Reading a minibinder interface on a tetratricopeptide repeat protein

An arginine flanked by aromatic side chains marks this site on a tetratricopeptide repeat protein from Pseudomonadota. The starting binder, a helical protein of 71 residues, lays its first and third helices across it. All structures and outcomes here are computed predictions, and none comes from an experiment.

Target sequence: MDLLDFEAQGLYFEQQEVAGVKELLAQASESYADGAAELPLLQAYFKAPESLNVLVALNRFYYYQHRLDEALEATMKALAVIRPMLDFPDDWRLLSLTHIETTPSGLLTQVRLYLFTLKAIGFLYMRLNQLELSQEIFEKLVALDEKNRIGAQALLDLVLHCQAEIEQDVAKRGMA

Starting binder sequence: GLSADEVILLYMIKYKYETLKKYPELKKTSPVYVKADVEFIKDQYELSGTKSEKVKKAIQELLDLYEENTN

Predicted starting complex, target first:
């Protein structure tokens, strides 16, 4: 059974929000382009530090601002929020096909969200030049997603290309 | 109207589009990161679940620009 083959095309995070959070997110969207969005986003985070909508908005804002280490922190928090919704191990390295295959069908949206969040972490590690961690994450995702529904194979190929270029550069310097 | 999430997504897409349009050499000097960035933005679009034709047009324009190469 392909637990990742479902009709969810995308996801709005349809959660009840703490009072005022939706208004703060709207304020952030009005000032996003000039970078003034950080204050309302952090106010939203302070009110609701486990809101997936807030954490995703922080990830996107920090990515837009080229503040990739802060984007990574927000995304890791999002992963930590999603994990307890599932019977998944604390360490993603221990995640297996058995964990996914035993997930009740009512939680498959949360599984998809978890895997895409982990993919985003792998991407951010890649951009932060932590290629070994990035490779490890993408290899895990490819192993868990036989039909490439999450799409991690494309990013794995890019990381492996980067590693091969580094190995070639080291060999060239060693020959000099 | 666009929701706040859709507005933020649209800015991300258009910012990357304008960057690649202004600096087409980035595809040659940083090809791995340009491709990875485009993949990340596609994921954000897919996760949004948006039905907005404005956002759909913007992502398609970014993808078309990225693939616009003479090889």
């Amino acid at each position: 059974m392909d637990l990742l083959d479902f009709e969810a095309q995308g996801l709005y995070f349809e959660q009840q929000e703490v009072a005022g959070v939706k208004e703060l997110l709207a304020q952030a969207s009005e000032s996003y382009a000039d970078g003034a969005a950080e204050l309302p986003l952090l106010q939203a985070y302070f009110k609701a530090p486990e809101s997936l909508n807030v954490l995703v908005a922080l990830n996107r804002f920090y990515y837009y601002q080229h503040r990739l280490d802060e984007a990574l922190e927000a995304t890791m928090k999002a992963l930590a929020v999603i994990r307890p919704m599932l019977d998944f191990p604390d360490d993603w390295r221990l995640l297996s096909l058995t964990h996914i295959e035993t997930t009740p069908s009512g939680l498959l949206t949360q599984v998809r969200l978890y895997l895409f969040t982990l993919k985003a972490i792998g991407f951010l590690y890649m951009r932060l030049n932590q290629l070994e961690l990035s490779q490890e994450i993408f290899e895990k995702l490819v192993a868990l997603d036989e039909k490439n529904r999450i799409g991690a194979q494309a990013l794995l190929d890019l990381v492996l290309h980067c590693q091969a270029e580094i190995e070639q550069d080291v060999a060239k310097r060693g020959m000099a | 109207g666009l929701s706040a999430d859709e507005v933020i997504l649209l800015y991300m897409i258009k910012y990357k589009y304008e960057t690649l349009k202004k600096y087409p050499e980035l595809k040659k000097t940083s090809p791995v990161y340009v491709k990875a960035d485009v993949e990340f933005i596609k994921d954000q679009y897919e996760l949004s679940g948006t039905k907005s034709e404005k956002v759909k047009k913007a992502i398609q324009e970014l993808l078309d620009l990225y693939e616009e190469n003479t090889n």

The arginine is target R60, approached by binder D5, I8, M12 and Q44. Every swap is made in the binder, and each design is compared with the reference, the best design so far.

1. Is E6R expected to increase the binder's affinity for the target? No, a decrease is expected. Neither the glutamate nor the arginine holds a steady target contact, so the interface offers no direct explanation. Position 6 lies near the start of helix 1, where negative charge generally stabilizes a helix, and reversing it may cost that support.

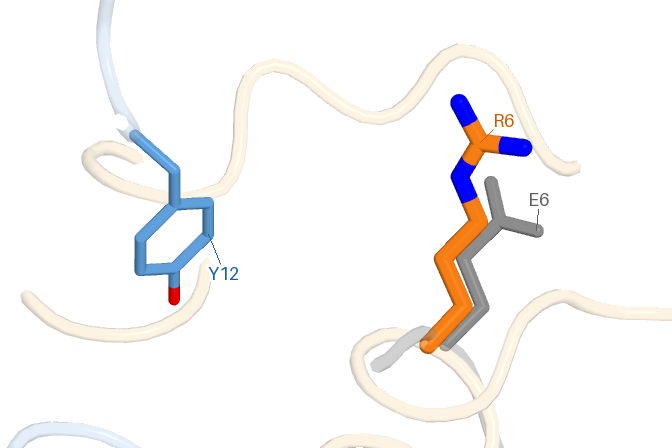
E6R near target Y12, with the old side chain in gray, the new one in orange and target residues in blue. Each close-up shows one of several predicted models, with close polar atoms joined by dashes; some don't hold up in repeat predictions, and the text doesn't count them.

2. Should E6W be avoided? Yes, predicted binding drops sharply. The design cannot be placed on the target with confidence, so the tryptophan's contacts are unknown. Both replacements remove a negative charge and add bulk, suggesting that E6 helps indirectly. It stays.

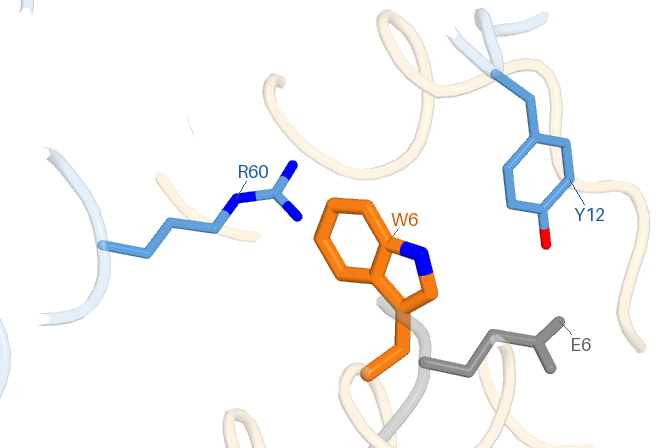
E6W near target Y12 and R60, with the variant laid onto the earlier design's pose.

3. Is Q44N a good or a bad idea for binding? A bad one, with a large predicted loss. Q44, on helix 3, hydrogen-bonds to target R60 and rests against it, whereas the variant has no reliable pose. Asparagine keeps the amide but is one carbon shorter and less suited to helices, so reach or helix stability may be what suffers.

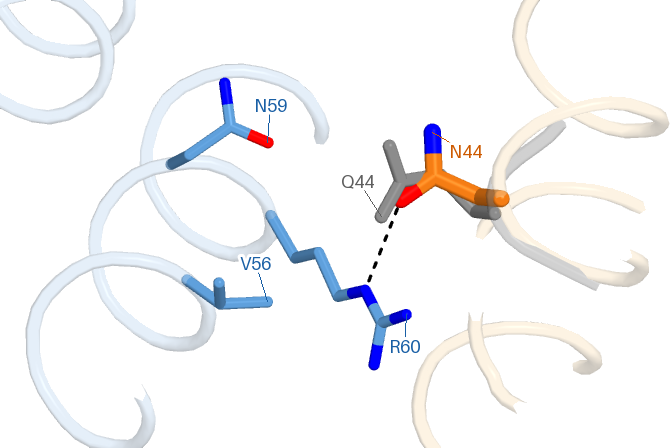
Q44N beside target V56, N59 and R60.

4. Where does G49Y land relative to the reference? On par in predicted binding. The loop glycine only grazes target G10, while tyrosine lies against target L11 and F13. Binder M12 also gains contact with target Y64, but binder E39 loses its salt bridge to target K119. Gains and costs may cancel, and the starting design remains the reference.

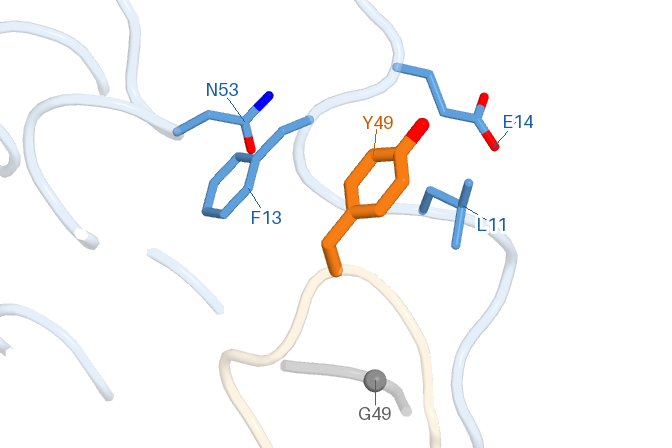
G49Y among target L11, F13, E14 and N53, with the old binder laid onto the new pose.

5. True or false: L65F would favor binding. True, according to the prediction. Neither residue at this helix 4 position keeps in contact with the target, although binder D37 now packs against target Y63. The larger ring may adjust the binder's own packing and so the seating of helix 3. L65F is carried forward.

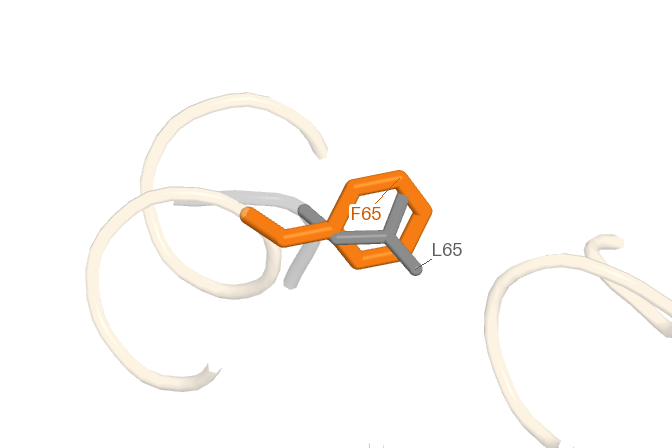
L65F, with no target residue close enough to draw.

6. Is E18D expected to raise affinity? No, a large decrease is expected. Both acids, on helix 1, lack a lasting target partner. Elsewhere, binder E46 gains a salt bridge to target R112 and contact with target F116, while binder A4 leaves target L25. Those shifts hardly explain so large a loss; aspartate's poorer fit in helices may. E18 stays.

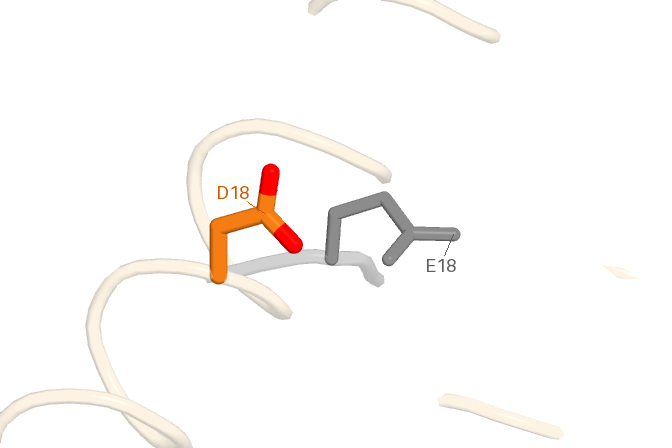
E18D, with no target residue within drawing range.

7. Should the pair V7A and Y45F be avoided? Yes, modelled binding falls steeply, and no dependable pose emerges. V7, on helix 1, packs against target S29, and alanine offers less surface for that. Y45, on helix 3, has no steady target contact, but its hydroxyl could matter within the binder. Neither swap is tested alone, so the blame cannot be assigned.

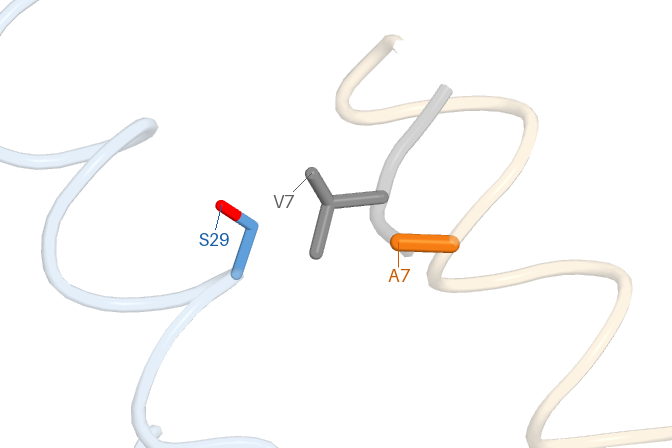
V7A beside target S29.

8. Are K27F and I59L together a good or a bad idea? A good one, as predicted affinity rises. Position 27 in helix 2 and position 59 in helix 4 make no steady target contact before or after. Binder E46 gains a salt bridge to target R112, but that also appears with E18D, so it is no guarantee of improvement. Better internal packing is plausible, though neither swap can be credited separately. Both join the reference.

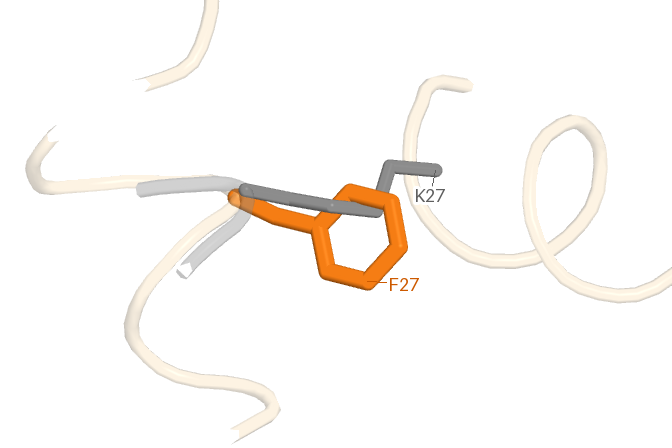
K27F, with no target residue near enough to show.

9. Where does I8R land relative to the reference? Below it in predicted binding. I8, on helix 1, packs against target S29, Y32 and R60. Arginine hydrogen-bonds to target S29 and the backbone of target L25, and touches target Y32 and A57, but gives up the R60 contact. Binder A4 trades packing on target L25 for a backbone hydrogen bond to target S29. New hydrogen bonds apparently do not repay replacing a hydrophobic side chain with a positive one so near target R60.

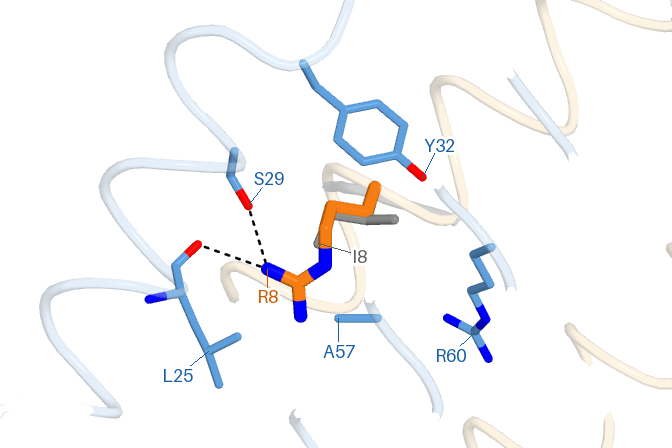
I8R among target L25, S29, Y32, A57 and R60.

10. True or false: T19K would favor binding. True, a gain is predicted. The threonine, on helix 1, has no steady target contact, and lysine merely brushes target H66. Binder I8 also picks up packing against target Y64. Lysine suits a helix better than threonine does, and its length may help it reach the rim of the site. T19K is kept.

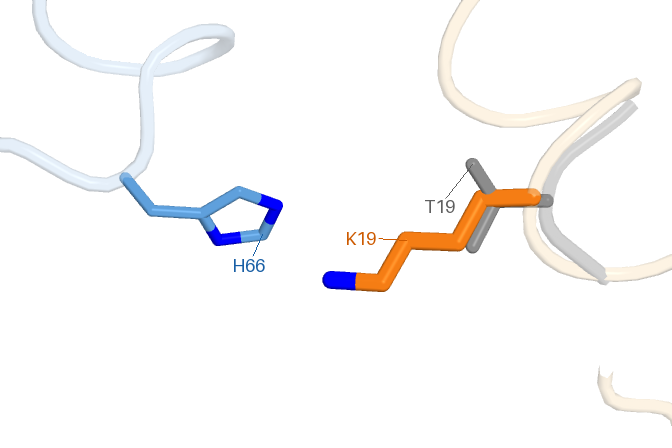
T19K near target H66.

11. Is F40M expected to strengthen binding? No, a large decrease is expected. F40, on helix 3, sits against target Y63, A120 and F123, and methionine loses Y63. Other packing goes too: binder V7 on target Y32, binder I8 on target Y64 and binder Q44 on target R60. A flexible chain probably cannot replace a broad, rigid ring between these aromatic residues.

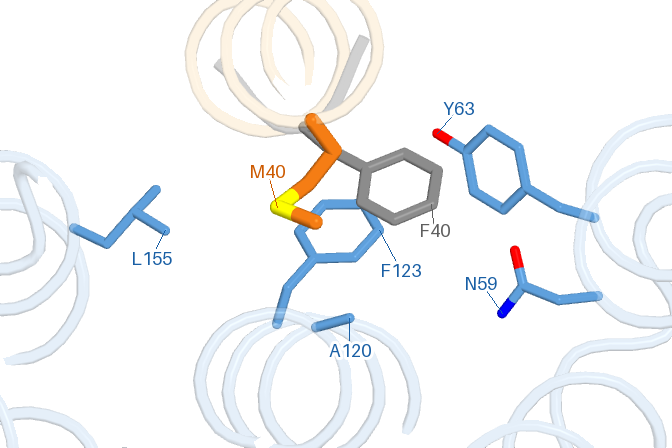
F40M among target N59, Y63, A120, F123 and L155.

12. Should A4V with Y11R be avoided? Yes, predicted binding drops. Both lie on helix 1. Valine keeps alanine's contact with target L25 and adds target A26. Arginine keeps tyrosine's contact with target Y32, loses target A33 and hydrogen-bonds to the backbone of target S29. Binder V7 and I8 also lose target Y32 and Y64, respectively. Helix 1 may sit less snugly, but either swap could be responsible.

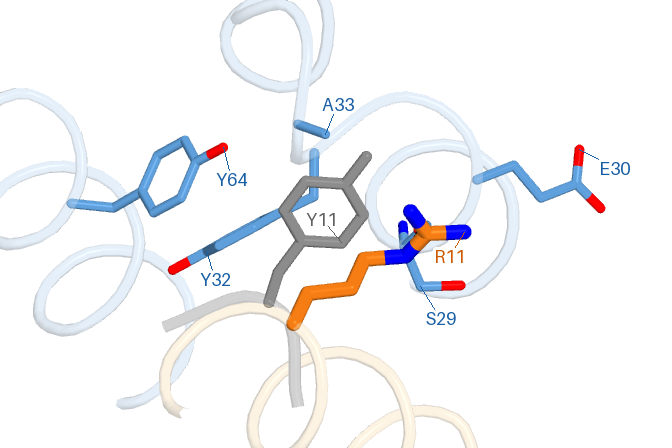
Y11R beside target S29, E30, Y32, A33 and Y64.

13. Is E46R a good or a bad idea? Neither, really, since predicted binding holds steady. E46, on helix 3, packs against target R112 and forms a salt bridge with it. Arginine instead touches target F6 and brings its charge near the positive target K119. The salt bridge seems dispensable, or the new packing offsets its loss. The reference keeps E46.

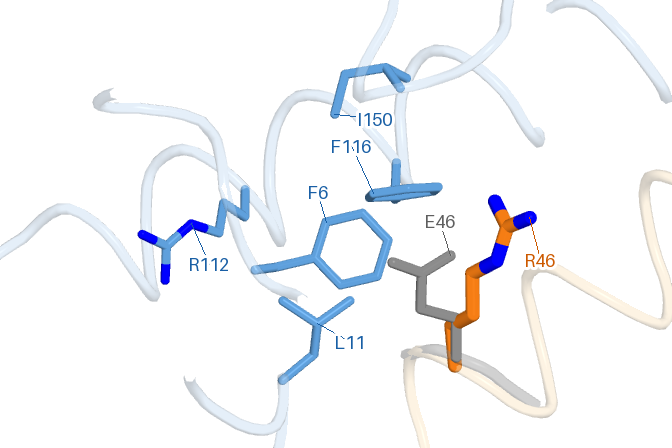
E46R among target F6, L11, R112, F116 and I150.

14. Where does K19H land relative to the reference? On par, by prediction. Histidine, like lysine, only skims target H66, while binder Y15 gains packing and a hydrogen bond there. A full positive charge therefore seems unnecessary at position 19; both residues may simply serve better than the short, branched threonine. K19 stays.

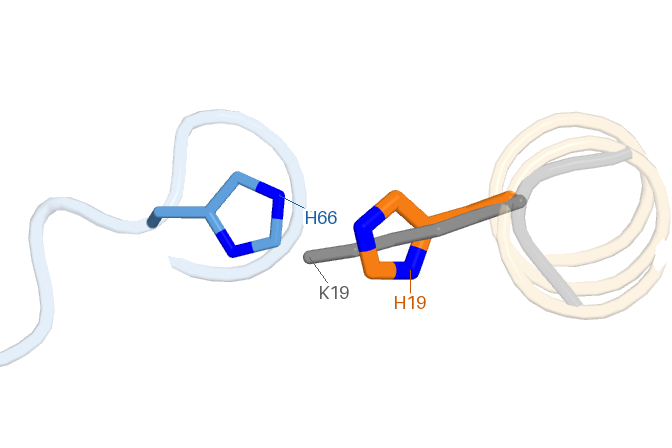
K19H near target H66.

15. True or false: I41E would favor binding. False, it is predicted to weaken it. I41, on helix 3, packs against target Y63. Glutamate hydrogen-bonds to that tyrosine instead, while binder D37 loses its own hydrogen bond to it. Binder V7 and I8 again lose target Y32 and Y64. The new acid seems to displace an existing partner while sacrificing hydrophobic contact.

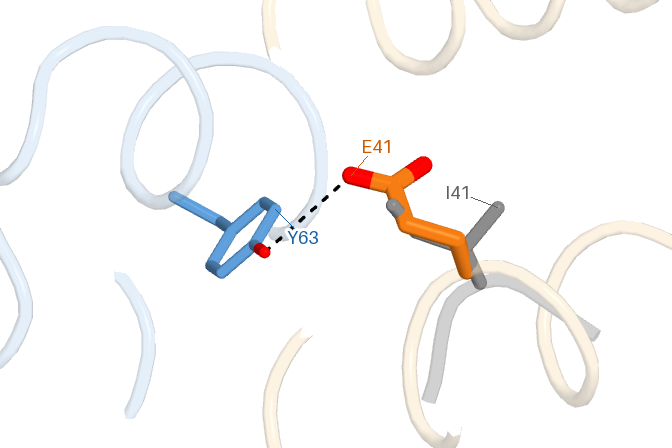
I41E beside target Y63.

16. Is G49A expected to increase affinity? No, a decrease is expected. The loop glycine lightly touches target L11, and alanine makes similarly faint contact with target Y12 and E14, which explains little. Perhaps giving up glycine's backbone freedom carries a cost that tyrosine's packing can repay and a methyl group cannot. G49 stays.

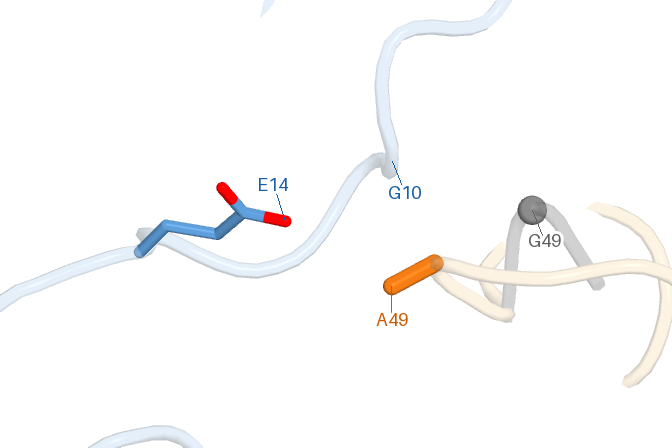
G49A near target G10 and E14, with the old binder laid onto the new pose.

The best design overall is design 10, carrying T19K, K27F, I59L and L65F. Its predicted binding is far better than the start's, and its interface is modelled with confidence.

Final binder sequence: GLSADEVILLYMIKYKYEKLKKYPELFKTSPVYVKADVEFIKDQYELSGTKSEKVKKALQELLDFYEENTN

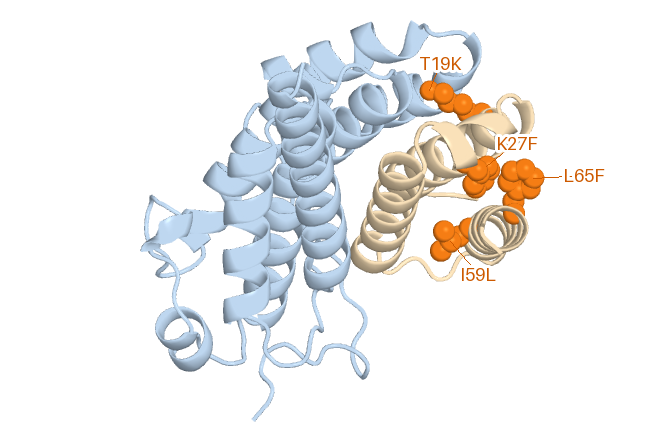
The final complex, with the target in pale blue, the binder in pale orange and side chains that differ from the start as orange spheres.

What does this target want from a binder? The predictions favor a hydrophobic center: an aromatic ring at binder position 40 between target Y63 and F123, and nonpolar side chains at binder 8 and 41, against target Y32 and Y63 respectively. They also favor a full-length glutamine at binder 44 for target R60. Binder V7 and Y11 cover target Y32, though they are changed only in paired swaps.

Around that center, binder D5, D37 and D43 pair with target R60, R127 and K119. Binder V32, Y33, A36 and L47 add packing on target L158, M126, F123 and F116, respectively. None of these is tested by a swap.

The predictions disfavor charge at binder 8 or 41, methionine at 40, alanine at 49, shortening Q44 or E18, and arginine or tryptophan at 6. Binder 46 tolerates either charge, and 19 accepts lysine or histidine. All the retained swaps lie at or beyond the rim, so the predictions favor preserving the central contacts while refining the helices that support them.